Researcher: The target is the probable calcium-binding protein CML34 from Brassicaceae, or possibly one domain of it. Its sequence is: MSAKRVFEKFDKNKDGKLSLDEFREVALAFSPYFTQEDIVKFFEEIDVDGNGELNADEFTSCIEKMLKEVFVFCDVDGDGKIPASESYVTMTSLGKKFTEETSAEKVRAADVDGDGYLNFDEFMALVIGDI

The starting design is a 94-residue minibinder: SKEEKREEREEIKEIIKELLEERKKDDKDKKKLEELLEKLRERIKEGLAYYEANADPDDEEDRYILRLLRRLAYAFENGEYPFLMIALRIFENR

Predicted starting complex, target first:
Amino acid sequence: MSAKRVFEKFDKNKDGKLSLDEFREVALAFSPYFTQEDIVKFFEEIDVDGNGELNADEFTSCIEKMLKEVFVFCDVDGDGKIPASESYVTMTSLGKKFTEETSAEKVRAADVDGDGYLNFDEFMALVIGDI
Amino acid sequence: SKEEKREEREEIKEIIKELLEERKKDDKDKKKLEELLEKLRERIKEGLAYYEANADPDDEEDRYILRLLRRLAYAFENGEYPFLMIALRIFENR
């Protein structure tokens, strides 16, 4: 699943925009740890023109940038890939209700080349795919 | 020393734990949250200063923690709130 597909899933009236209420649903699906205050602050940072709605480009860019910064934060060696075990720590830190066994299954599925590491695209697909 | 480095990390983690526990409460205390955020900001600055002076450049873990502390300090200074909340949980869970 991609950030664009997440946008399309939550854009219920398909007008190419997300309201604050629609964004709230996305944010809570992403992590149950976000408070209402967090969600409003996120929305206001993304909604640069202050019109009360997010277009697909604003949303997609924000999600990808956020996940890239998280990925870099987890990338111990700085080599553009993270151990599959770090993905479990990240999913737990987001508040996803994974057992270690269920997480291992999802990580194996995301690890397309089977090398025990995730590149950014695999990592993003893992984090977003639970939405 | 390794023990001192661990103590630096654990002191930061204790503040993170307290902040995250208060944030979970239905009746959360906004003044306490602000005080904990400021305490955490300052403790991260202190931990960063310690690691800048004492990290072994040949030790992979030392380099990683230094990079994490630099990124956290930057996030605090620049108000990167969404990233900061995620990064604090990741740091605490290490």

What is the site like?

Modeller: It is mostly helical. Hydrophobic target residues such as F34, F42, M66, F73 and L94 lie alongside acidic ones, including D38, E69, D77 and E86. Every structure and binding outcome here is a computational prediction, and none comes from an assay.

Researcher: Call the best design so far the baseline. What happens with L68->F in binder helix 3, plus A87->Y and N93->L in helix 4?

Modeller: The modelled interaction gets weaker. Binder L68 and A87 originally rest against target F73, and N93 hydrogen-bonds to target S93. Larger rings might crowd F73, and leucine cannot make that side-chain bond, but the variant has no reliable placement to confirm either idea.

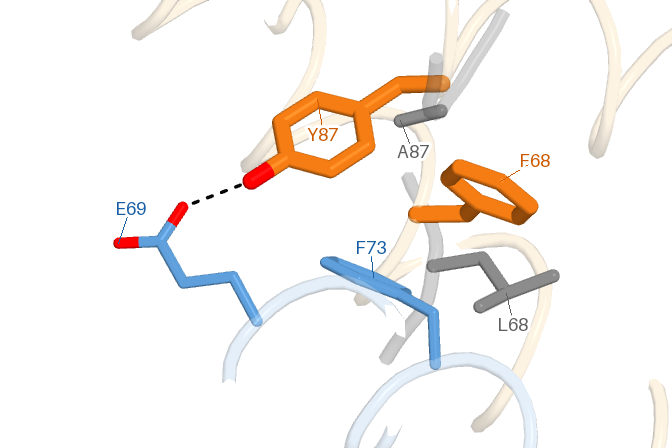
Binder A87->Y and L68->F near target E69 and F73, with old side chains gray, new ones orange and target residues blue. Dashes in these pictures mark polar contacts in a single prediction; the text goes by what most predictions agree on, which may be fewer bonds.

Researcher: What about R67->F and R71->Q in helix 3, with I86->V in helix 4?

Modeller: These are expected to hurt. In the baseline, R67 hydrogen-bonds to the target backbone at V72, D75 and V76, R71 forms a salt bridge with target E69, and I86 sits among hydrophobic residues. The replacements remove positive charges and some bulk, though how this variant docks is uncertain.

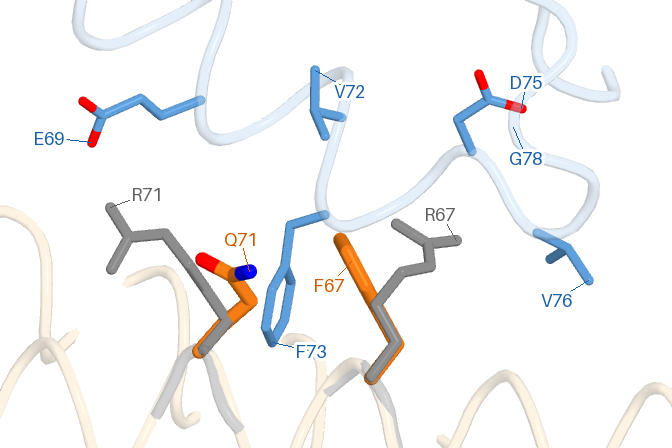
Binder R67->F and R71->Q, overlaid on the baseline pose, with target E69, V72, F73, D75 and V76.

Researcher: And L72->M alone, in helix 3?

Modeller: The prediction is essentially unchanged. Leucine and methionine both lie against target F73, so a similarly sized hydrophobic side chain seems acceptable. The baseline keeps leucine.

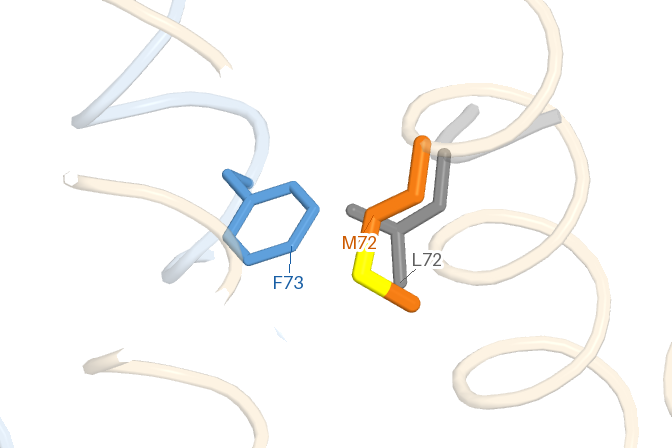
Binder L72->M beside target F73.

Researcher: What does R23->L do in helix 1?

Modeller: It weakens the modelled interaction. Binder R23 forms a salt bridge with target D38, which uncharged leucine cannot do. That is a plausible cause, although the variant's own contacts cannot be assigned with confidence.

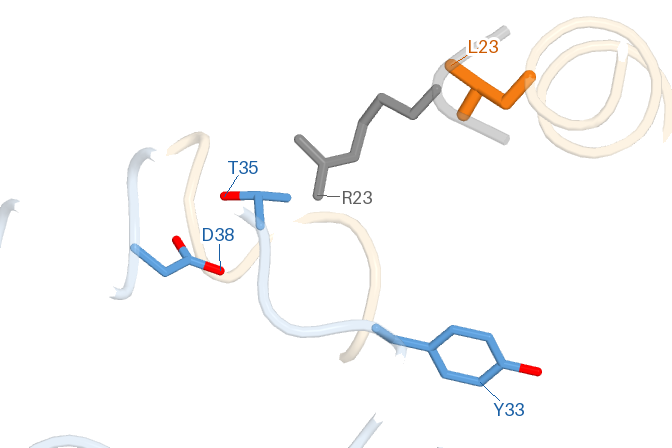
Binder R23->L with target Y33, T35 and D38.

Researcher: Suppose helix 4 takes I86->A, A87->L and R89->K.

Modeller: Predicted binding gets weaker. Binder I86 normally meets target F34, M66, V70 and L94, while A87 touches target F73 and R89 lies along target Y33 and S93. Alanine could leave the hydrophobic patch underfilled, but with combined replacements and no dependable pose, that is conjecture.

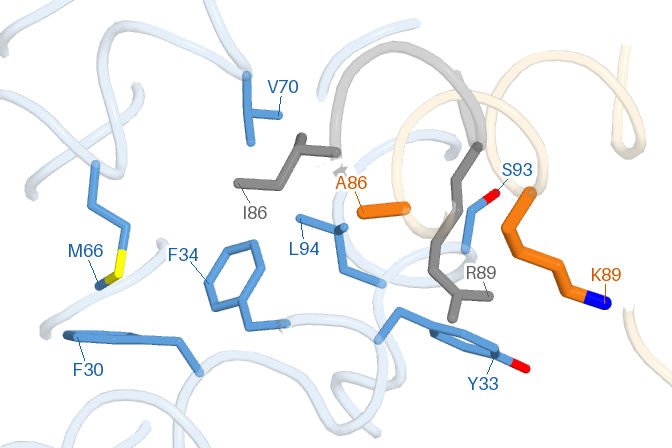
Binder I86->A and R89->K with target Y33, F34, M66, V70, S93 and L94.

Researcher: How does K24->Q in helix 1 fare?

Modeller: The modelled interaction gets stronger. The lysine has no lasting target contact, whereas glutamine hydrogen-bonds to the backbone of target Y33 and rests against that residue. Its neutral amide probably gives helix 1 an extra foothold. This variant becomes the baseline.

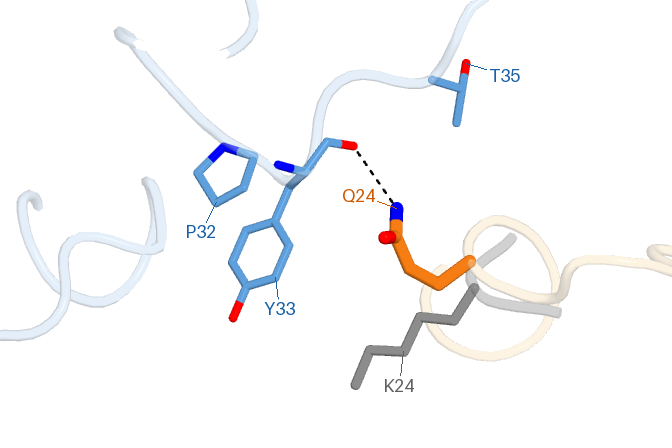
Binder K24->Q with target P32, Y33 and T35.

Researcher: What about G79->K in the loop before helix 4, with Y81->I and I86->L in that helix?

Modeller: Predicted binding holds about level, so the baseline stays. Binder position 79 goes from grazing target K41 to grazing E45, and position 81 from grazing K41 to grazing D38. Leucine at 86 keeps the baseline's contacts with target F34 and L94. Binder I90 also reaches target C74, with no evident net benefit.

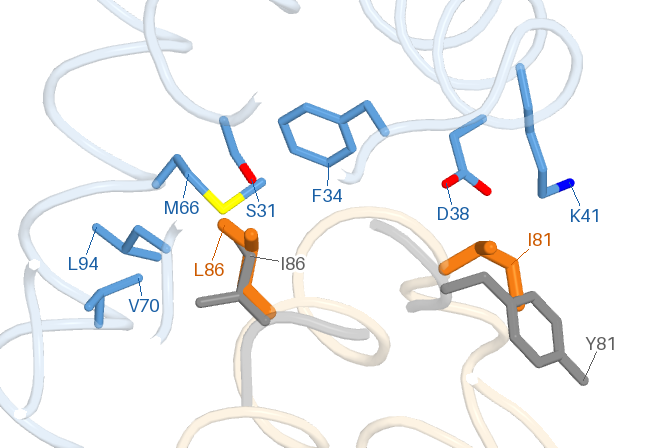
Binder I86->L and Y81->I with target F34, D38, K41 and L94.

Researcher: And Y81->E by itself?

Modeller: It is expected to make little difference, and is not kept. Tyrosine only brushes target K41. Glutamate forms a salt bridge with it but also sits near negatively charged target D38, so attraction and repulsion may cancel.

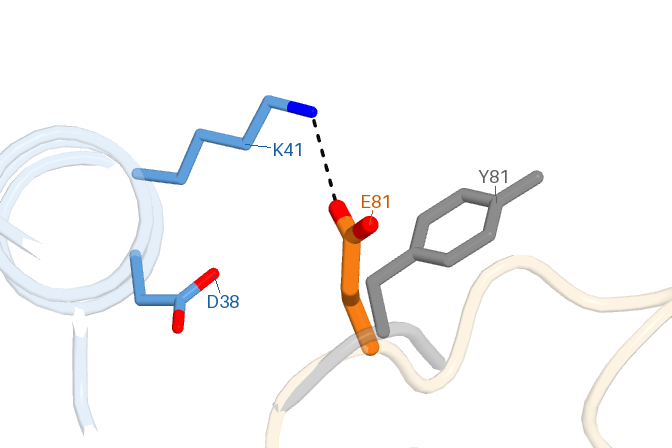
Binder Y81->E with target D38 and K41.

Researcher: What comes of E80->N in the adjoining loop?

Modeller: The modelled interaction gets weaker. Glutamate has no persistent contact in this baseline, while asparagine hydrogen-bonds to target E69. However, helix 3 contacts rearrange, and binder Y64 and R67 lose their bonds to the target backbone at F73 and V72, respectively. Those losses may outweigh the local gain.

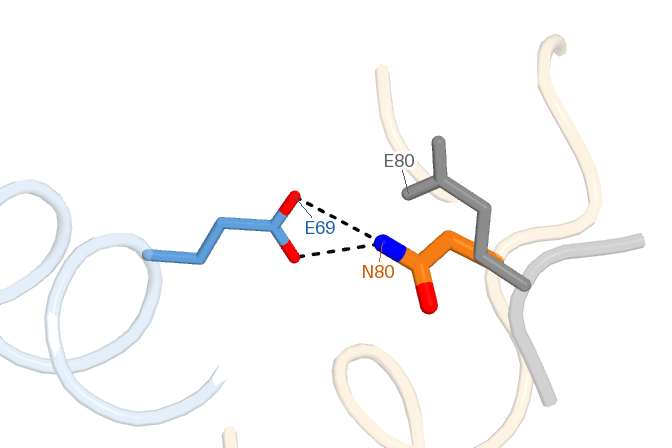
Binder E80->N beside target E69.

Researcher: Consider R67->G in helix 3, with F83->L and R89->V in helix 4.

Modeller: That is expected to hurt badly. Glycine loses arginine's bonds to the target backbone, and generally makes helices less stable. Binder F83 spans target M66, E69, V70 and F73, whereas leucine reaches only E69. Valine at 89 still meets target Y33 and S93. The losses at 67 and 83 look the likelier causes, but neither is isolated.

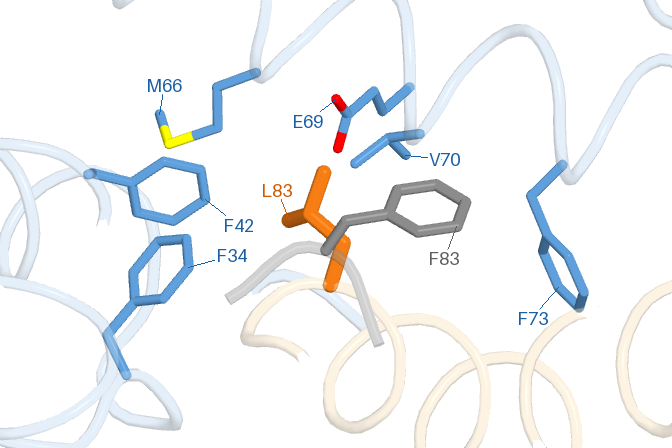
Binder F83->L with target M66, E69, V70 and F73.

Researcher: What about R23->T, E60->G in helix 3, and G79->K?

Modeller: The modelled interaction gets far weaker. Threonine loses the salt bridge to target D38, and neighbouring binder Q24 lets go of target Y33. Glycine at 60 removes a like charge near target D77 but also the contact with V76, and lysine at 79 finds no stable partner. Together with R23->L, this suggests that the arginine matters.

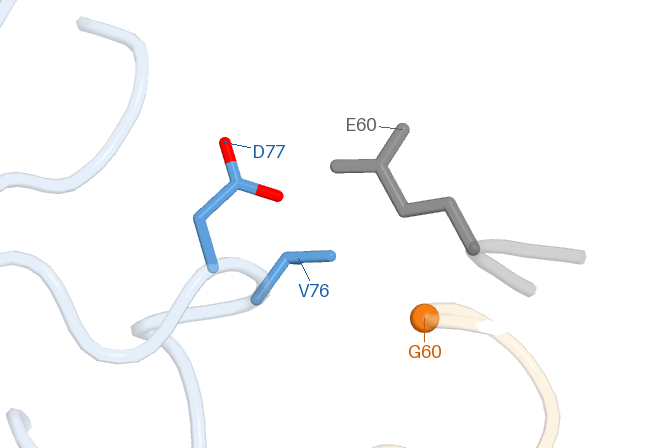
Binder E60->G with target V76 and D77.

Researcher: What does I86->L do on its own?

Modeller: Alone, it is expected to hurt. Isoleucine touches target F34 and L94, but leucine keeps only L94. In the earlier, neutral combination, leucine still reaches F34, so the fit of its different branching may depend on its neighbours.

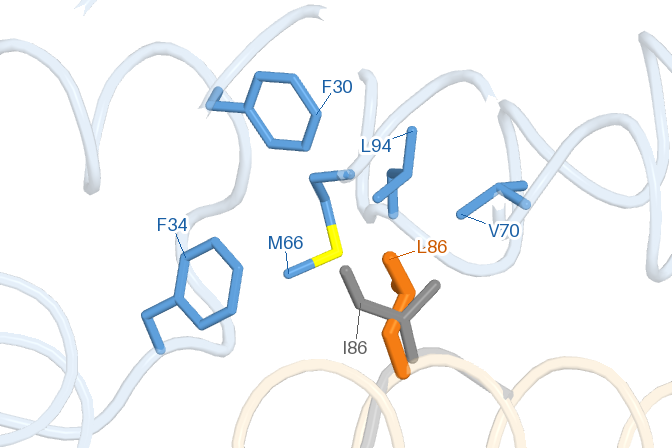
Binder I86->L with target F30, F34, M66, V70 and L94.

Researcher: And N93->R, at the end of helix 4?

Modeller: Predicted binding gets much weaker. Asparagine hydrogen-bonds to target S93, while arginine leans on S93 and bonds to T92 instead. Binder F83 also loses target M66. The short amide may suit this spacing better than a long, charged side chain.

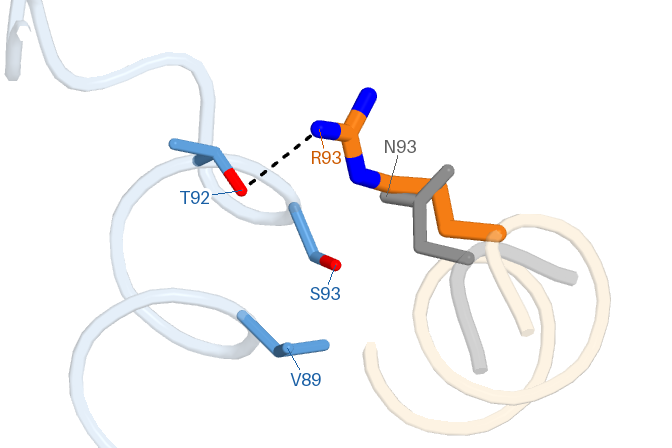
Binder N93->R with target V89, T92 and S93.

Researcher: How about R67->Y, with P82->F and I90->N in helix 4?

Modeller: The modelled interaction weakens sharply. Tyrosine keeps the backbone bond to target V72 but loses those to D75 and V76. Phenylalanine at 82 extends from target F42 to F34 and M66. Asparagine at 90 bonds to target T90 and S93, yet puts a polar group where isoleucine meets target F73. Burying that group may be costly, though no single replacement can be blamed.

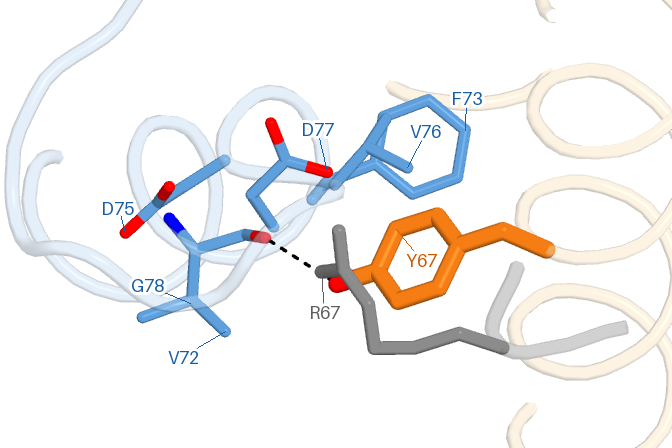
Binder R67->Y with target V72, F73, D75 and V76.

Researcher: What follows from L68->F, L72->Y and N93->E?

Modeller: They are expected to hurt a great deal. Phenylalanine at 68 maintains contact with target F73, but tyrosine at 72 loses it. Glutamate at 93 gives up the hydrogen bond to target S93 and only skims that area. Either loss could contribute.

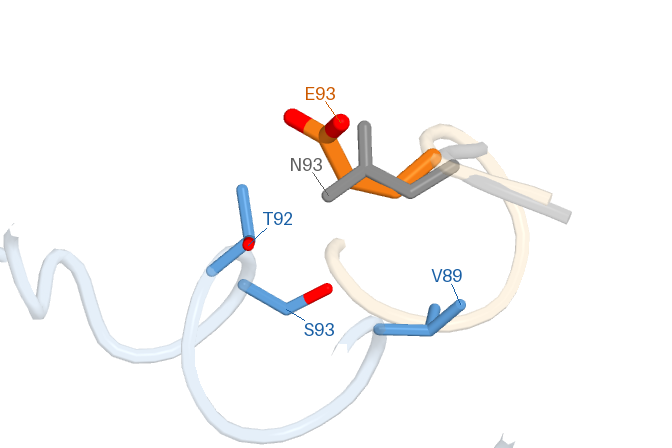
Binder N93->E with target V89, T92 and S93.

Researcher: What about E3->K in helix 1, with R67->H and L68->Q?

Modeller: The modelled interaction gets stronger, and all three enter the baseline. Histidine bonds to the target backbone at V72 and F73, in place of arginine's V72, D75 and V76, and rests against V76. Glutamine keeps leucine's contact with target F73 and adds a bond to its backbone. Binder R63 now pairs with target D77, and Y64 shifts its hydrogen bond to target E86. Position 3 has no regular target contact either way, so the helix 3 pair is the likelier source, though unproven.

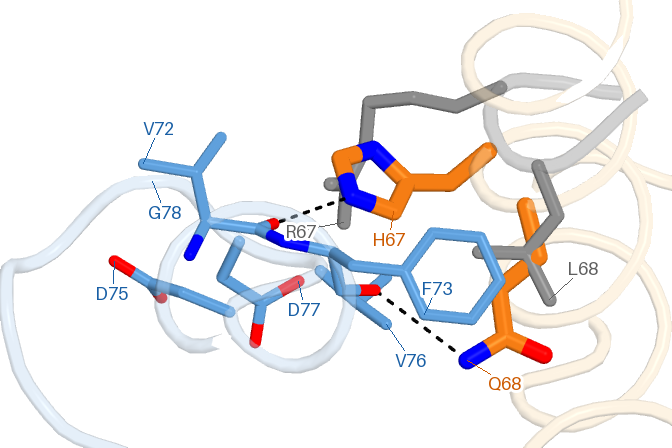
Binder R67->H and L68->Q with target V72, F73, V76 and D77.

Researcher: How does R89->I fare on that baseline?

Modeller: It is expected to hurt. Both side chains lie against target Y33 and S93, and binder R23 even gains contact with target T35. The contacts do not explain this result.

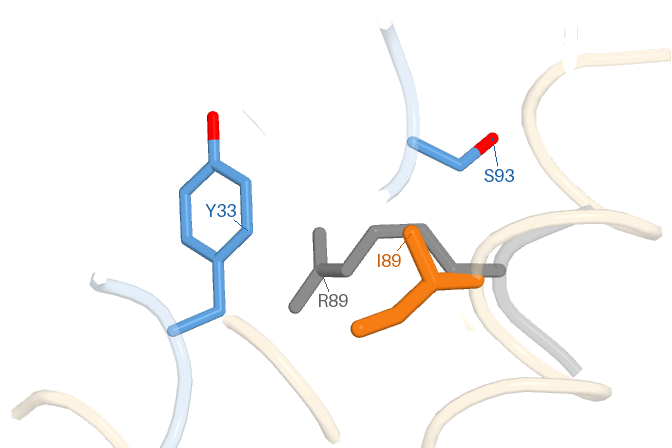
Binder R89->I with target Y33 and S93.

Researcher: And Y64->I in helix 3?

Modeller: The modelled interaction stays much the same. Isoleucine retains contact with target V76 but loses tyrosine's packing and hydrogen bond with E86, suggesting that those add little here. Tyrosine remains in the baseline.

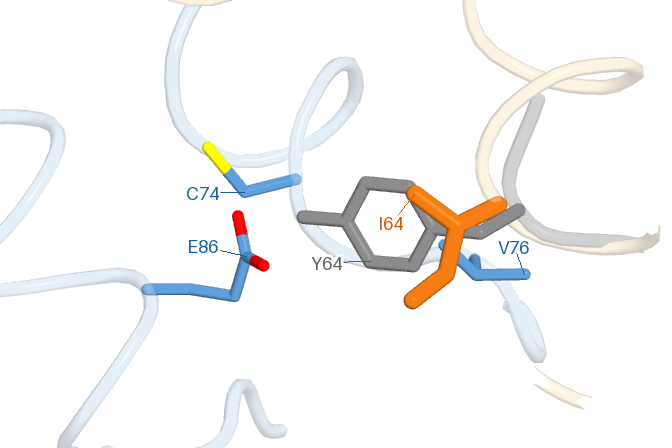
Binder Y64->I with target C74, V76 and E86.

Researcher: What happens with E60->R, E80->N and P82->I?

Modeller: Together they are expected to help, and they are carried forward. Binder position 60 goes from no settled contact to a salt bridge with target D77. Asparagine at 80 trades a like charge near target E69 for a hydrogen bond, and isoleucine at 82 meets target F42 as proline does. Better charge matching is a reasonable explanation. Still, E80->N alone is predicted to hurt on an earlier baseline, so it may depend on context or simply be offset here.

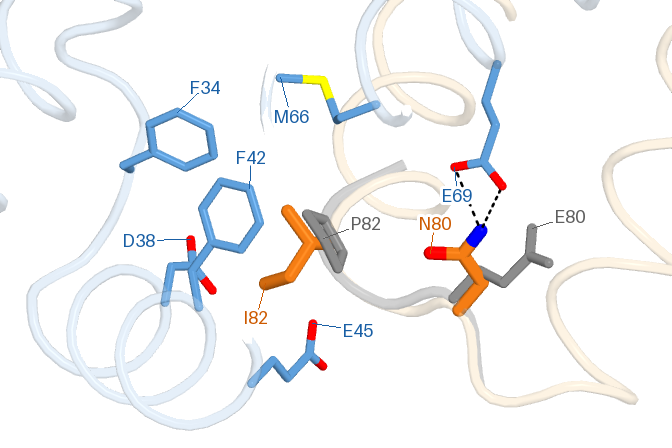
Binder P82->I and E80->N with target F34, F42, M66 and E69.

Researcher: Which design comes out best overall?

Modeller: That variant, which carries E3->K, K24->Q, E60->R, R67->H, L68->Q, E80->N and P82->I. Its modelled interaction is far stronger than the starting design's, and its interface is predicted with confidence. Its sequence is: SKKEKREEREEIKEIIKELLEERQKDDKDKKKLEELLEKLRERIKEGLAYYEANADPDDREDRYILHQLRRLAYAFENGNYIFLMIALRIFENR

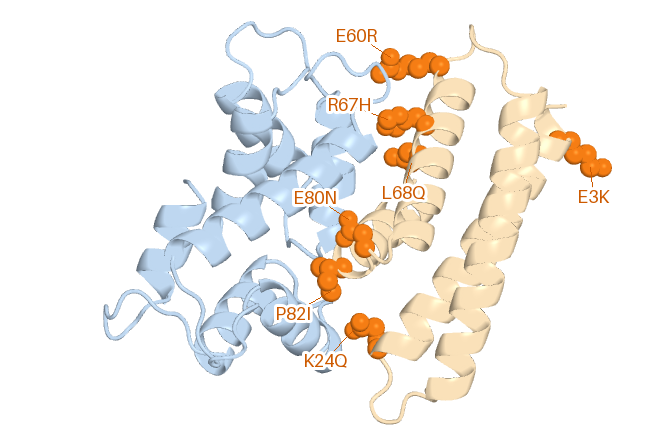
The whole final complex, with the target pale blue, the binder pale orange and side chains that differ from the start as orange spheres.

Researcher: So what does this target want from a binder?

Modeller: The predictions favor a hydrophobic centre. Binder L72, F83, A87 and I90 gather around target F73, I86 meets target F34, M66 and L94, and I82 covers target F42. Methionine is tolerated at 72, while isoleucine is the safest choice at 86.

Around that centre, they favor arginines facing acids: binder R23 at target D38, and R60 and R63 at target D77. They also favor hydrogen-bonding side chains, with binder Q24, H67 and Q68 reaching the target backbone and N93 reaching target S93. Binder positions 64 and 81 appear more forgiving.

They argue against replacing binder R23 or N93, or putting isoleucine in place of R89. Shrinking F83 or I86, enlarging A87, making I90 polar, and placing glycine, phenylalanine or tyrosine at 67 also look unfavorable, though that evidence comes only from combined replacements.